# Tuning a minibinder against NusB

The starting design is a 63-residue, three-helix minibinder modelled against NusB, a bacterial transcription antitermination factor. All structures and binding effects here come from prediction, not from experiments.

Target: MKRKKVQKNSEKENKNTTSRLFAVQALFQMEAVGKSFNQIKKELKDKLQKEQFENSTIIKPNYSLCEKIIEGASFNQRVIDKTINKAFDNDWNLKTIDPTLRAILRAASSEIIQKKTPVKVIISQFIEITKSFYPFGKEHSLINGLLNKILIDLKID

Starting binder: MSFLRAIVEEWLKFVMDDEDLQQYLAAFRRAEETDDEEEREEAEQLAETLTKRMGFKFAEKRQ

A model of the two together, with the target as the first chain:
């Protein structure tokens, strides 16, 4: 039996992780300063063209995934926010939590609703994104707990 | 791959006040480089605090 050692799909996974991080940043900016999605896309594109990532393995985002996350979060905002608030158990309100964590929760919920990627992959990736913002803290554990509660309510097959 | 941290740092340069950014970068570097556990813990706490402060300060500007 020939088993080719599957080259890690790290290039595809890195593109998708980059897309998810860009979507988090976009949702944060759209909320905080009212930037349009088109402004965000232009800024991201300009950054990549300037070769700001000057190593030999430049990771281009999956723009389609990024766009779908942002659009889905806007289109489904009421359902997403209601579901996140329910996961808080009355102690917290989505409007009072850390705005970076709010954007992370909204982006992850949007991708879960799309039903295109296995949910465990989505949760794992947004945990890694949370760690990139908070490498010394426990925020990733909070996100993990919340996303598992959110998953149940978003009716995932 | 540390490309996520690079993207986050560029983001923080865009969002943070200059004073907070300088404190954050120094604290982050100290947390990674120091051998003193007390200094590491203080630097980690400062970096955590400044990242949270950035989020709340930036959101307040909308009002």
């Amino acid at each position: 039996m020939k088993r080719k050692k599957v080259q890690k799909n790290s290039e595809k996974e890195n593109k998708n992780t980059t897309s998810r991080l860009f979507a988090v940043q976009a949702l944060f900016q759209m909320e905080a300063v009212g930037k349009s999605f088109n402004q965000i896309k232009k800024e991201l594109k300009d950054k990549l063209q300037k070769e700001q990532f000057e190593n030999s393995t430049i990771i281009k985002p999956n723009y389609s995934l990024c766009e779908k996350i942002i659009e889905g979060a806007s289109f489904n905002q009421r359902v997403i926010d209601k579901t996140i608030n329910k996961a808080f158990d009355n102690d917290w309100n989505l409007k009072t939590i850390d705005p970076t964590l709010r954007a992370i929760l909204r982006a992850a919920s949007s991708e879960i609703i799309q039903k295109k990627t296995p949910v465990k992959v989505i949760i794992s990736q947004f945990i890694e994104i949370t760690k990139s913002f908070y490498p010394f803290g426990k925020e990733h554990s909070l996100i993990n707990g919340l996303l598992n509660k959110i998953l149940i309510d978003l009716k995932i097959d | 791959m540390s490309f996520l941290r690079a993207i986050v740092e560029e983001w923080l340069k865009f969002v943070m006040d200059d004073e907070d950014l300088q404190q954050y970068l120094a604290a982050f570097r100290r947390a990674e480089e120091t051998d003193d556990e007390e200094e590491r813990e203080e630097a980690e706490q400062l970096a955590e605090t400044l990242t949270k402060r950035m989020g709340f300060k930036f959101a307040e500007k909308r009002q």

The binder's first helix lays Leu4, Ile7, Val8 and Trp11 across a surface that includes NusB's Leu21, Phe22, Phe28 and Phe133. Its second and third helices meet the target's Tyr134–Phe136 loop, and the third continues past the target's Ile97–Pro99 to Ala32. All mutations are in the binder.

## Design 1

Problem: What happens on changing arginine 5 to methionine and phenylalanine 56 to alanine?

Solution: Predicted binding is greatly reduced. Arg5 hydrogen-bonds to the backbone of NusB's Ser132, which methionine's side chain cannot do. Ala56 loses the ring's contact with the target's Ile97, Asp98 and Pro99. Either loss could be responsible.

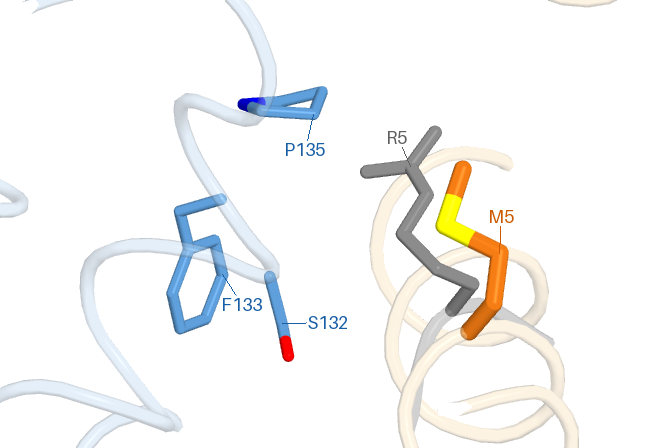
Arginine 5 to methionine, with the old side chain gray, the new one orange, and NusB's Ser132, Phe133 and Pro135 blue. Throughout, dashed lines are the polar contacts of just the one model drawn; the description keeps to bonds found in a majority of the models.

## Design 2

Problem: How does the starting design respond to tryptophan 11 to phenylalanine and glycine 55 to alanine?

Solution: Predicted binding is improved, making this the current lead. Phe11 keeps tryptophan's partners, NusB's Gln25, Phe28, Gln29 and Phe133. Ala55 rests against the target's Phe28 and Pro99, which glycine only grazes, and the binder's Ala59 also reaches Pro99. The added methyl may fill a gap and steady the helix, though either mutation could contribute.

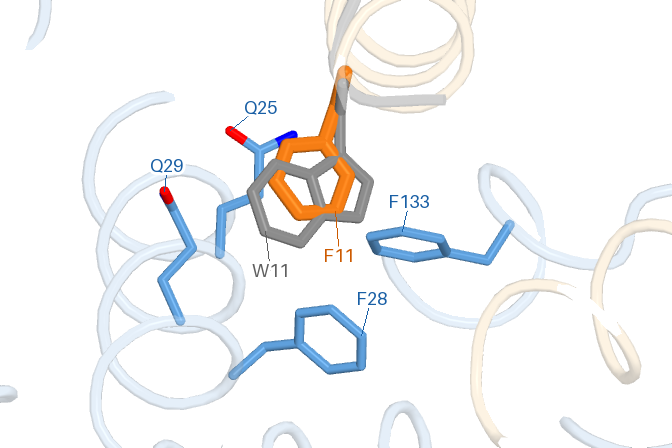
Tryptophan 11 to phenylalanine, with NusB's Gln25, Phe28, Gln29 and Phe133.

## Design 3

Problem: What follows from phenylalanine 11 to histidine and glutamate 48 to asparagine?

Solution: This is expected to be a much weaker binder than the current lead. His11 hydrogen-bonds to NusB's Thr100 but leaves Gln25 and Gln29. Asn48 removes a negative charge near the target's Glu139 and trades contact with Tyr134 for a bond to the Phe136 backbone. The new bonds apparently cannot offset the lost packing.

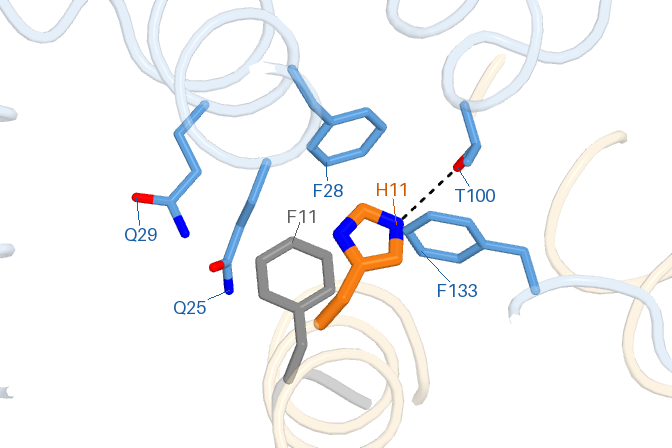
Phenylalanine 11 to histidine, with NusB's Gln25, Phe28, Gln29, Thr100 and Phe133.

## Design 4

Problem: What about alanine 55 to aspartate with phenylalanine 58 to isoleucine?

Solution: Predicted binding is far weaker, and the complex cannot be modelled reliably. Ala55 sits against NusB's Phe28 and Pro99, where burying a charge is probably costly. Isoleucine also replaces the ring that meets the target's Phe28, Ala32 and Val33.

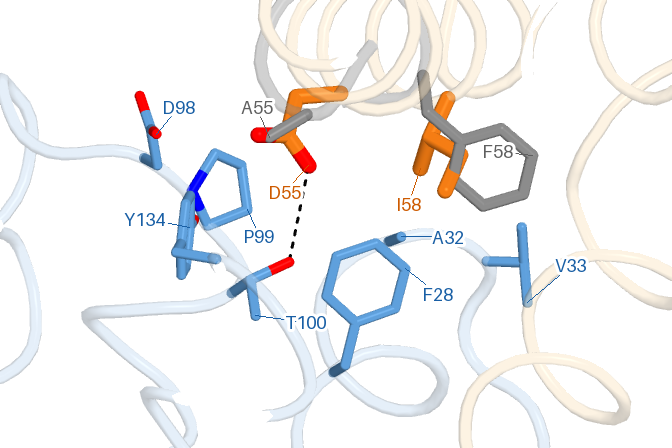
Alanine 55 to aspartate and phenylalanine 58 to isoleucine, with NusB's Phe28, Ala32, Val33 and Pro99.

## Design 5

Problem: What is the effect of phenylalanine 3 to threonine and glutamate 48 to glycine?

Solution: The pair is predicted to weaken binding sharply. Phe3 lies against NusB's Asn14 and Ile59, whereas threonine just brushes Asn14. Gly48 gives up the target's Tyr134 and may loosen its own helix. The binder shifts, drawing its Leu4 and Ile7 off NusB's Leu21.

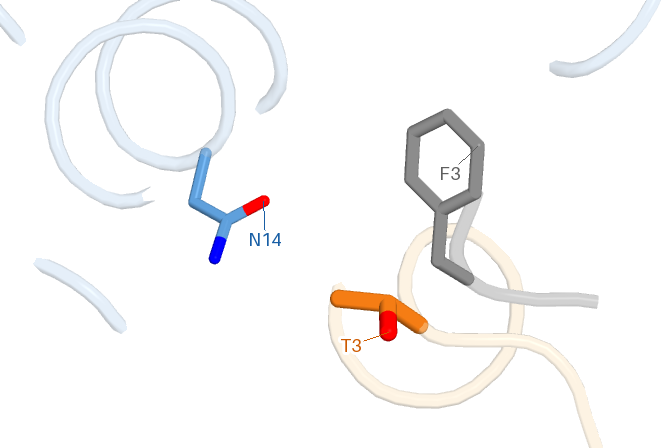
Phenylalanine 3 to threonine near NusB's Asn14, with the old binder overlaid on the new pose.

## Design 6

Problem: How do leucine 4 to tyrosine and phenylalanine 56 to asparagine fare?

Solution: Predicted binding is severely reduced, with no dependable placement of the binder. Tyrosine may crowd the space Leu4 fills beside NusB's Thr17, Leu21 and Glu128. Small, polar asparagine seems a poor substitute for the ring against the target's Ile97–Pro99.

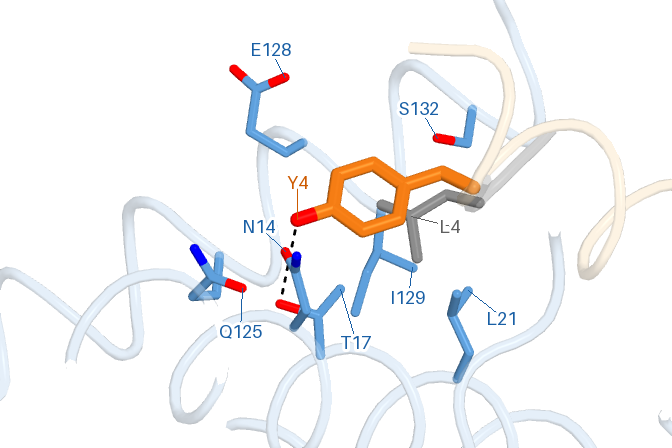
Leucine 4 to tyrosine, with NusB's Thr17, Leu21 and Glu128.

## Design 7

Problem: What comes of arginine 5 to glutamine and phenylalanine 11 to tyrosine?

Solution: A far weaker binder is expected, and its position is uncertain. Glutamine may be too short for arginine's bond to NusB's Ser132, and tyrosine's hydroxyl may lack a partner near the target's Phe28 and Phe133.

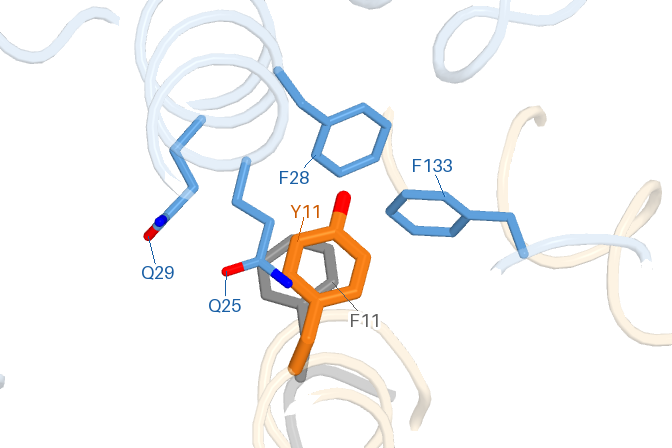
Phenylalanine 11 to tyrosine, overlaid on the earlier pose, with NusB's Gln25, Phe28, Gln29 and Phe133.

## Design 8

Problem: What if the mutations are leucine 4 to alanine and lysine 52 to asparagine?

Solution: Predicted binding is much weaker, and no trustworthy complex emerges. Alanine probably leaves a hollow beside NusB's Thr17 and Leu21. Neutral asparagine cannot replace Lys52's salt bridge to the target's Glu139.

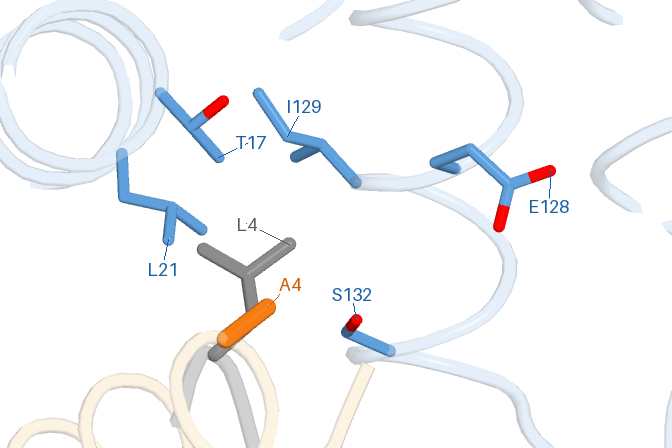
Leucine 4 to alanine, with NusB's Thr17, Leu21 and Glu128.

## Design 9

Problem: What results from lysine 52 to leucine and phenylalanine 58 to tryptophan?

Solution: Together they are predicted to weaken binding greatly. Leu52 touches NusB's Asp98 but loses Tyr134 and the Glu139 salt bridge. Trp58 keeps the target's Phe28, Ala32 and Val33, while the binder's Phe56 slips off NusB's Ile97. Lost charge pairing and added bulk are both plausible causes.

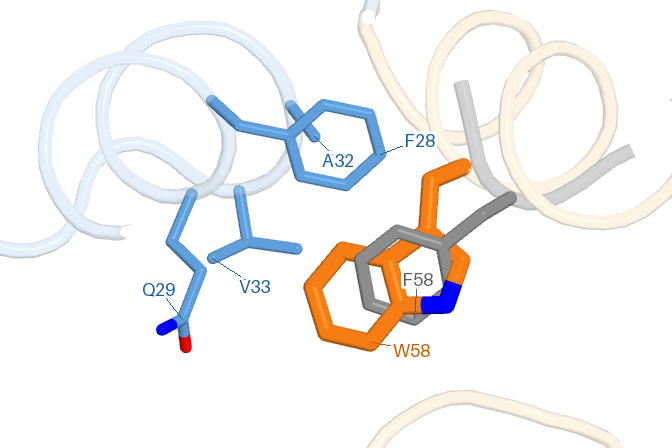
Phenylalanine 58 to tryptophan, with NusB's Phe28, Ala32 and Val33.

## Design 10

Problem: How does the current lead respond to methionine 1 to isoleucine and phenylalanine 11 to leucine?

Solution: Predicted binding is heavily reduced, leaving the binding mode unclear. Met1 only skims NusB's Asn14 and Glu128, so suspicion falls on position 11, where leucine lacks a flat ring to set against the target's Phe28 and Phe133.

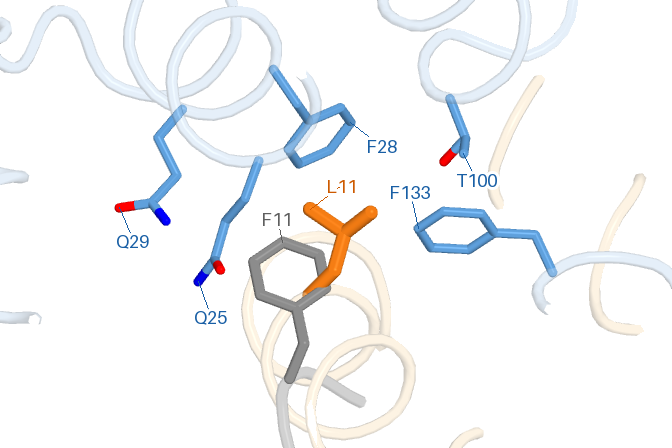
Phenylalanine 11 to leucine, with NusB's Gln25, Phe28, Gln29 and Phe133.

## Design 11

Problem: What happens with phenylalanine 28 to methionine and arginine 62 to glutamine?

Solution: This is expected to be a much weaker binder. The binder's Phe28 covers NusB's Pro135 and Phe136, but methionine retains only Phe136. Gln62, like arginine, touches and hydrogen-bonds to the target's Ala32, so the missing ring may matter more.

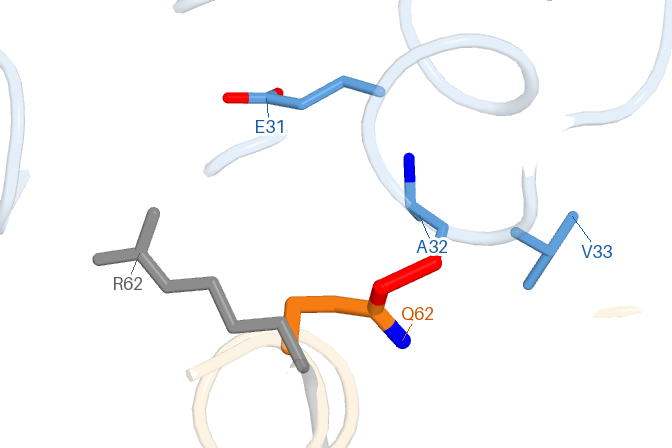
Arginine 62 to glutamine, with NusB's Glu31, Ala32 and Val33 and the old binder overlaid on the new pose.

## Design 12

Problem: What do phenylalanine 14 to valine and phenylalanine 58 to tyrosine do?

Solution: Predicted binding is weaker. Position 14 grazes NusB's Gln29 either way, and Tyr58 keeps the target's Phe28, Ala32 and Val33. The contacts do not explain the decline.

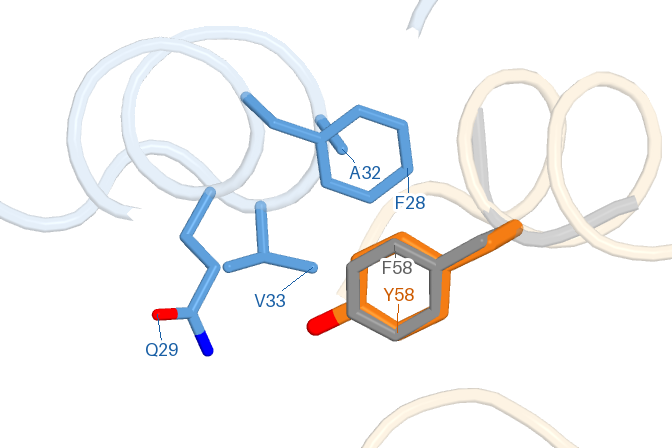
Phenylalanine 58 to tyrosine, with NusB's Phe28, Ala32 and Val33.

## Design 13

Problem: How about methionine 54 to arginine with alanine 55 to glutamine?

Solution: Predicted binding is greatly reduced. Both positions leave NusB's Phe28, and position 55 also leaves Pro99. Gln55 hydrogen-bonds to the target's Asp98 and Tyr134, while Arg54 merely brushes Tyr134. Long polar side chains seem ill suited to this nonpolar patch.

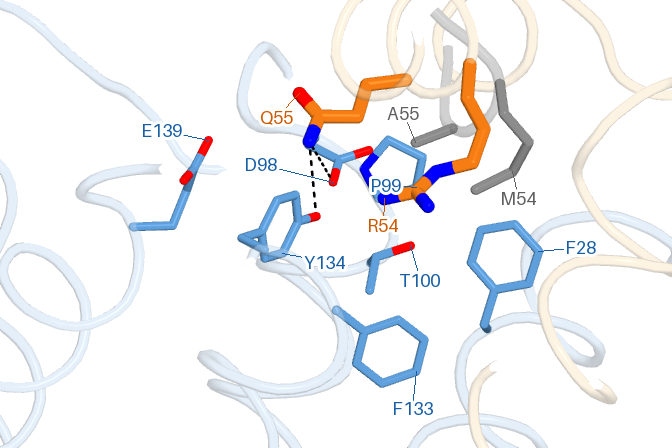
Methionine 54 to arginine and alanine 55 to glutamine, with NusB's Phe28, Asp98, Pro99 and Tyr134.

## Design 14

Problem: What follows from phenylalanine 14 to glutamine and phenylalanine 58 to alanine?

Solution: Predicted binding is stronger, and this becomes the current lead. Gln14 stays peripheral, lightly touching NusB's Gln29 and now Lys47. Ala58 keeps the target's Phe28 but releases Ala32 and Val33. Contacts alone do not explain the gain, though less bulk may let the helices settle.

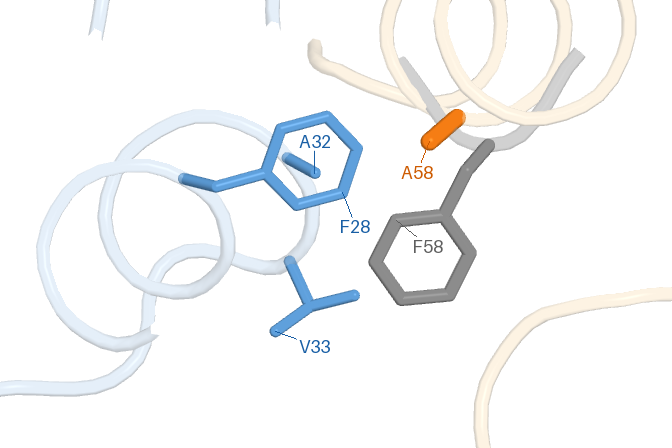
Phenylalanine 58 to alanine, with NusB's Phe28, Ala32 and Val33.

## Design 15

Problem: What is the effect of glutamate 48 to histidine and alanine 59 to valine?

Solution: The pair is predicted to strengthen binding, and both mutations join the current lead. His48 keeps NusB's Tyr134 and replaces a like-charge encounter with Glu139 by a hydrogen bond. Val59 rests on the target's Glu31 and Pro99, where alanine now only grazes Pro99. These gains apparently outweigh the binder's Arg62 losing its bond to NusB's Glu31 backbone.

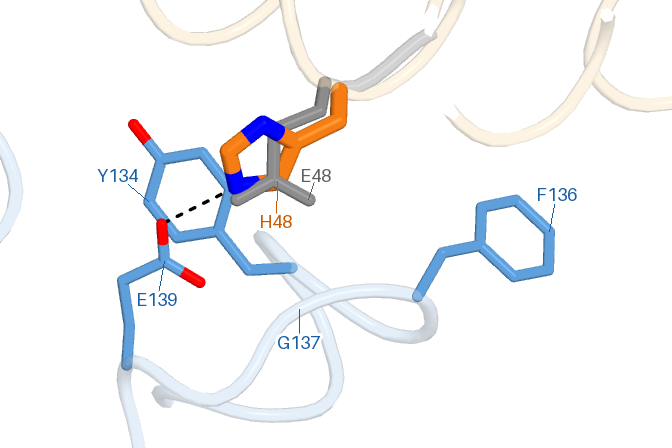
Glutamate 48 to histidine, with NusB's Tyr134, Phe136 and Glu139.

## Design 16

Problem: What comes of phenylalanine 3 to tyrosine and alanine 55 to tyrosine?

Solution: Predicted binding is far weaker than the current lead's. Tyr3 retains NusB's Asn14 and Ile59. Tyr55 keeps the target's Phe28 and Pro99, reaches Ala32, and hydrogen-bonds to Glu31 and Arg102. However, the binder's Lys52 loses a salt bridge to NusB's Asp98, and its Arg5 no longer rests against Ser132. The large ring may wedge the partners apart.

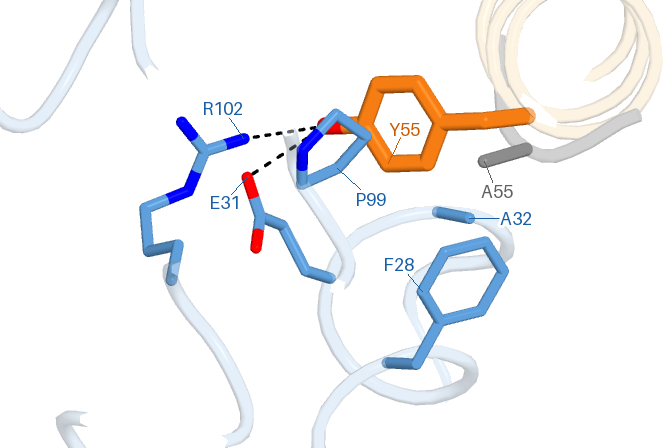
Alanine 55 to tyrosine, with NusB's Phe28, Glu31, Pro99 and Arg102 and the old binder overlaid on the new pose.

## What NusB wants from a binder

Design 15 is the best overall, carrying Phe11, Gln14, His48, Ala55, Ala58 and Val59. Its interface is confidently modelled, and its predicted binding is much stronger than the starting design's.

Final binder: MSFLRAIVEEFLKQVMDDEDLQQYLAAFRRAEETDDEEEREEAEQLAHTLTKRMAFKAVEKRQ

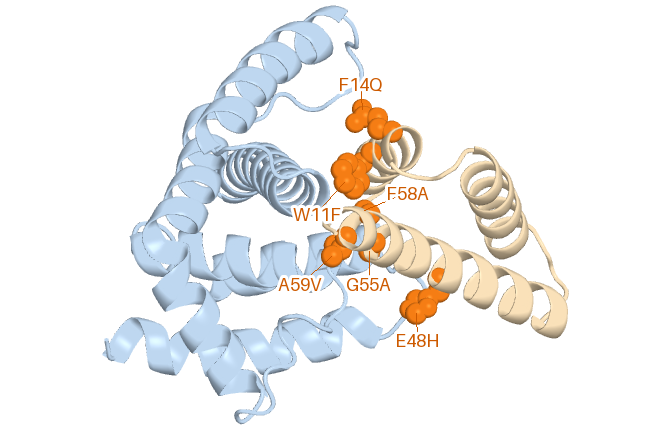
The final complex, with NusB pale blue, the binder pale orange and the mutated side chains as orange spheres.

Because the mutations come in pairs, each position's preference is an inference. On the first helix, the predictions favor phenylalanine at 3, mid-sized nonpolar residues at 4, 7 and 8 around NusB's Leu21, arginine at 5 for the target's Ser132 backbone, and phenylalanine at 11.

Elsewhere they favor rings at binder positions 28 and 56, against NusB's Pro135–Phe136 and Ile97–Pro99 respectively. Compact nonpolar residues at 55, 58 and 59, with methionine at 54, suit the patch around the target's Phe28 and Pro99. His48 and Lys52 complement NusB's acidic Glu139, with the lysine also reaching Asp98.

The predictions argue against bulk or charge at binder position 55, losing the positive charge at 52, and trading nonpolar packing for extra hydrogen bonds.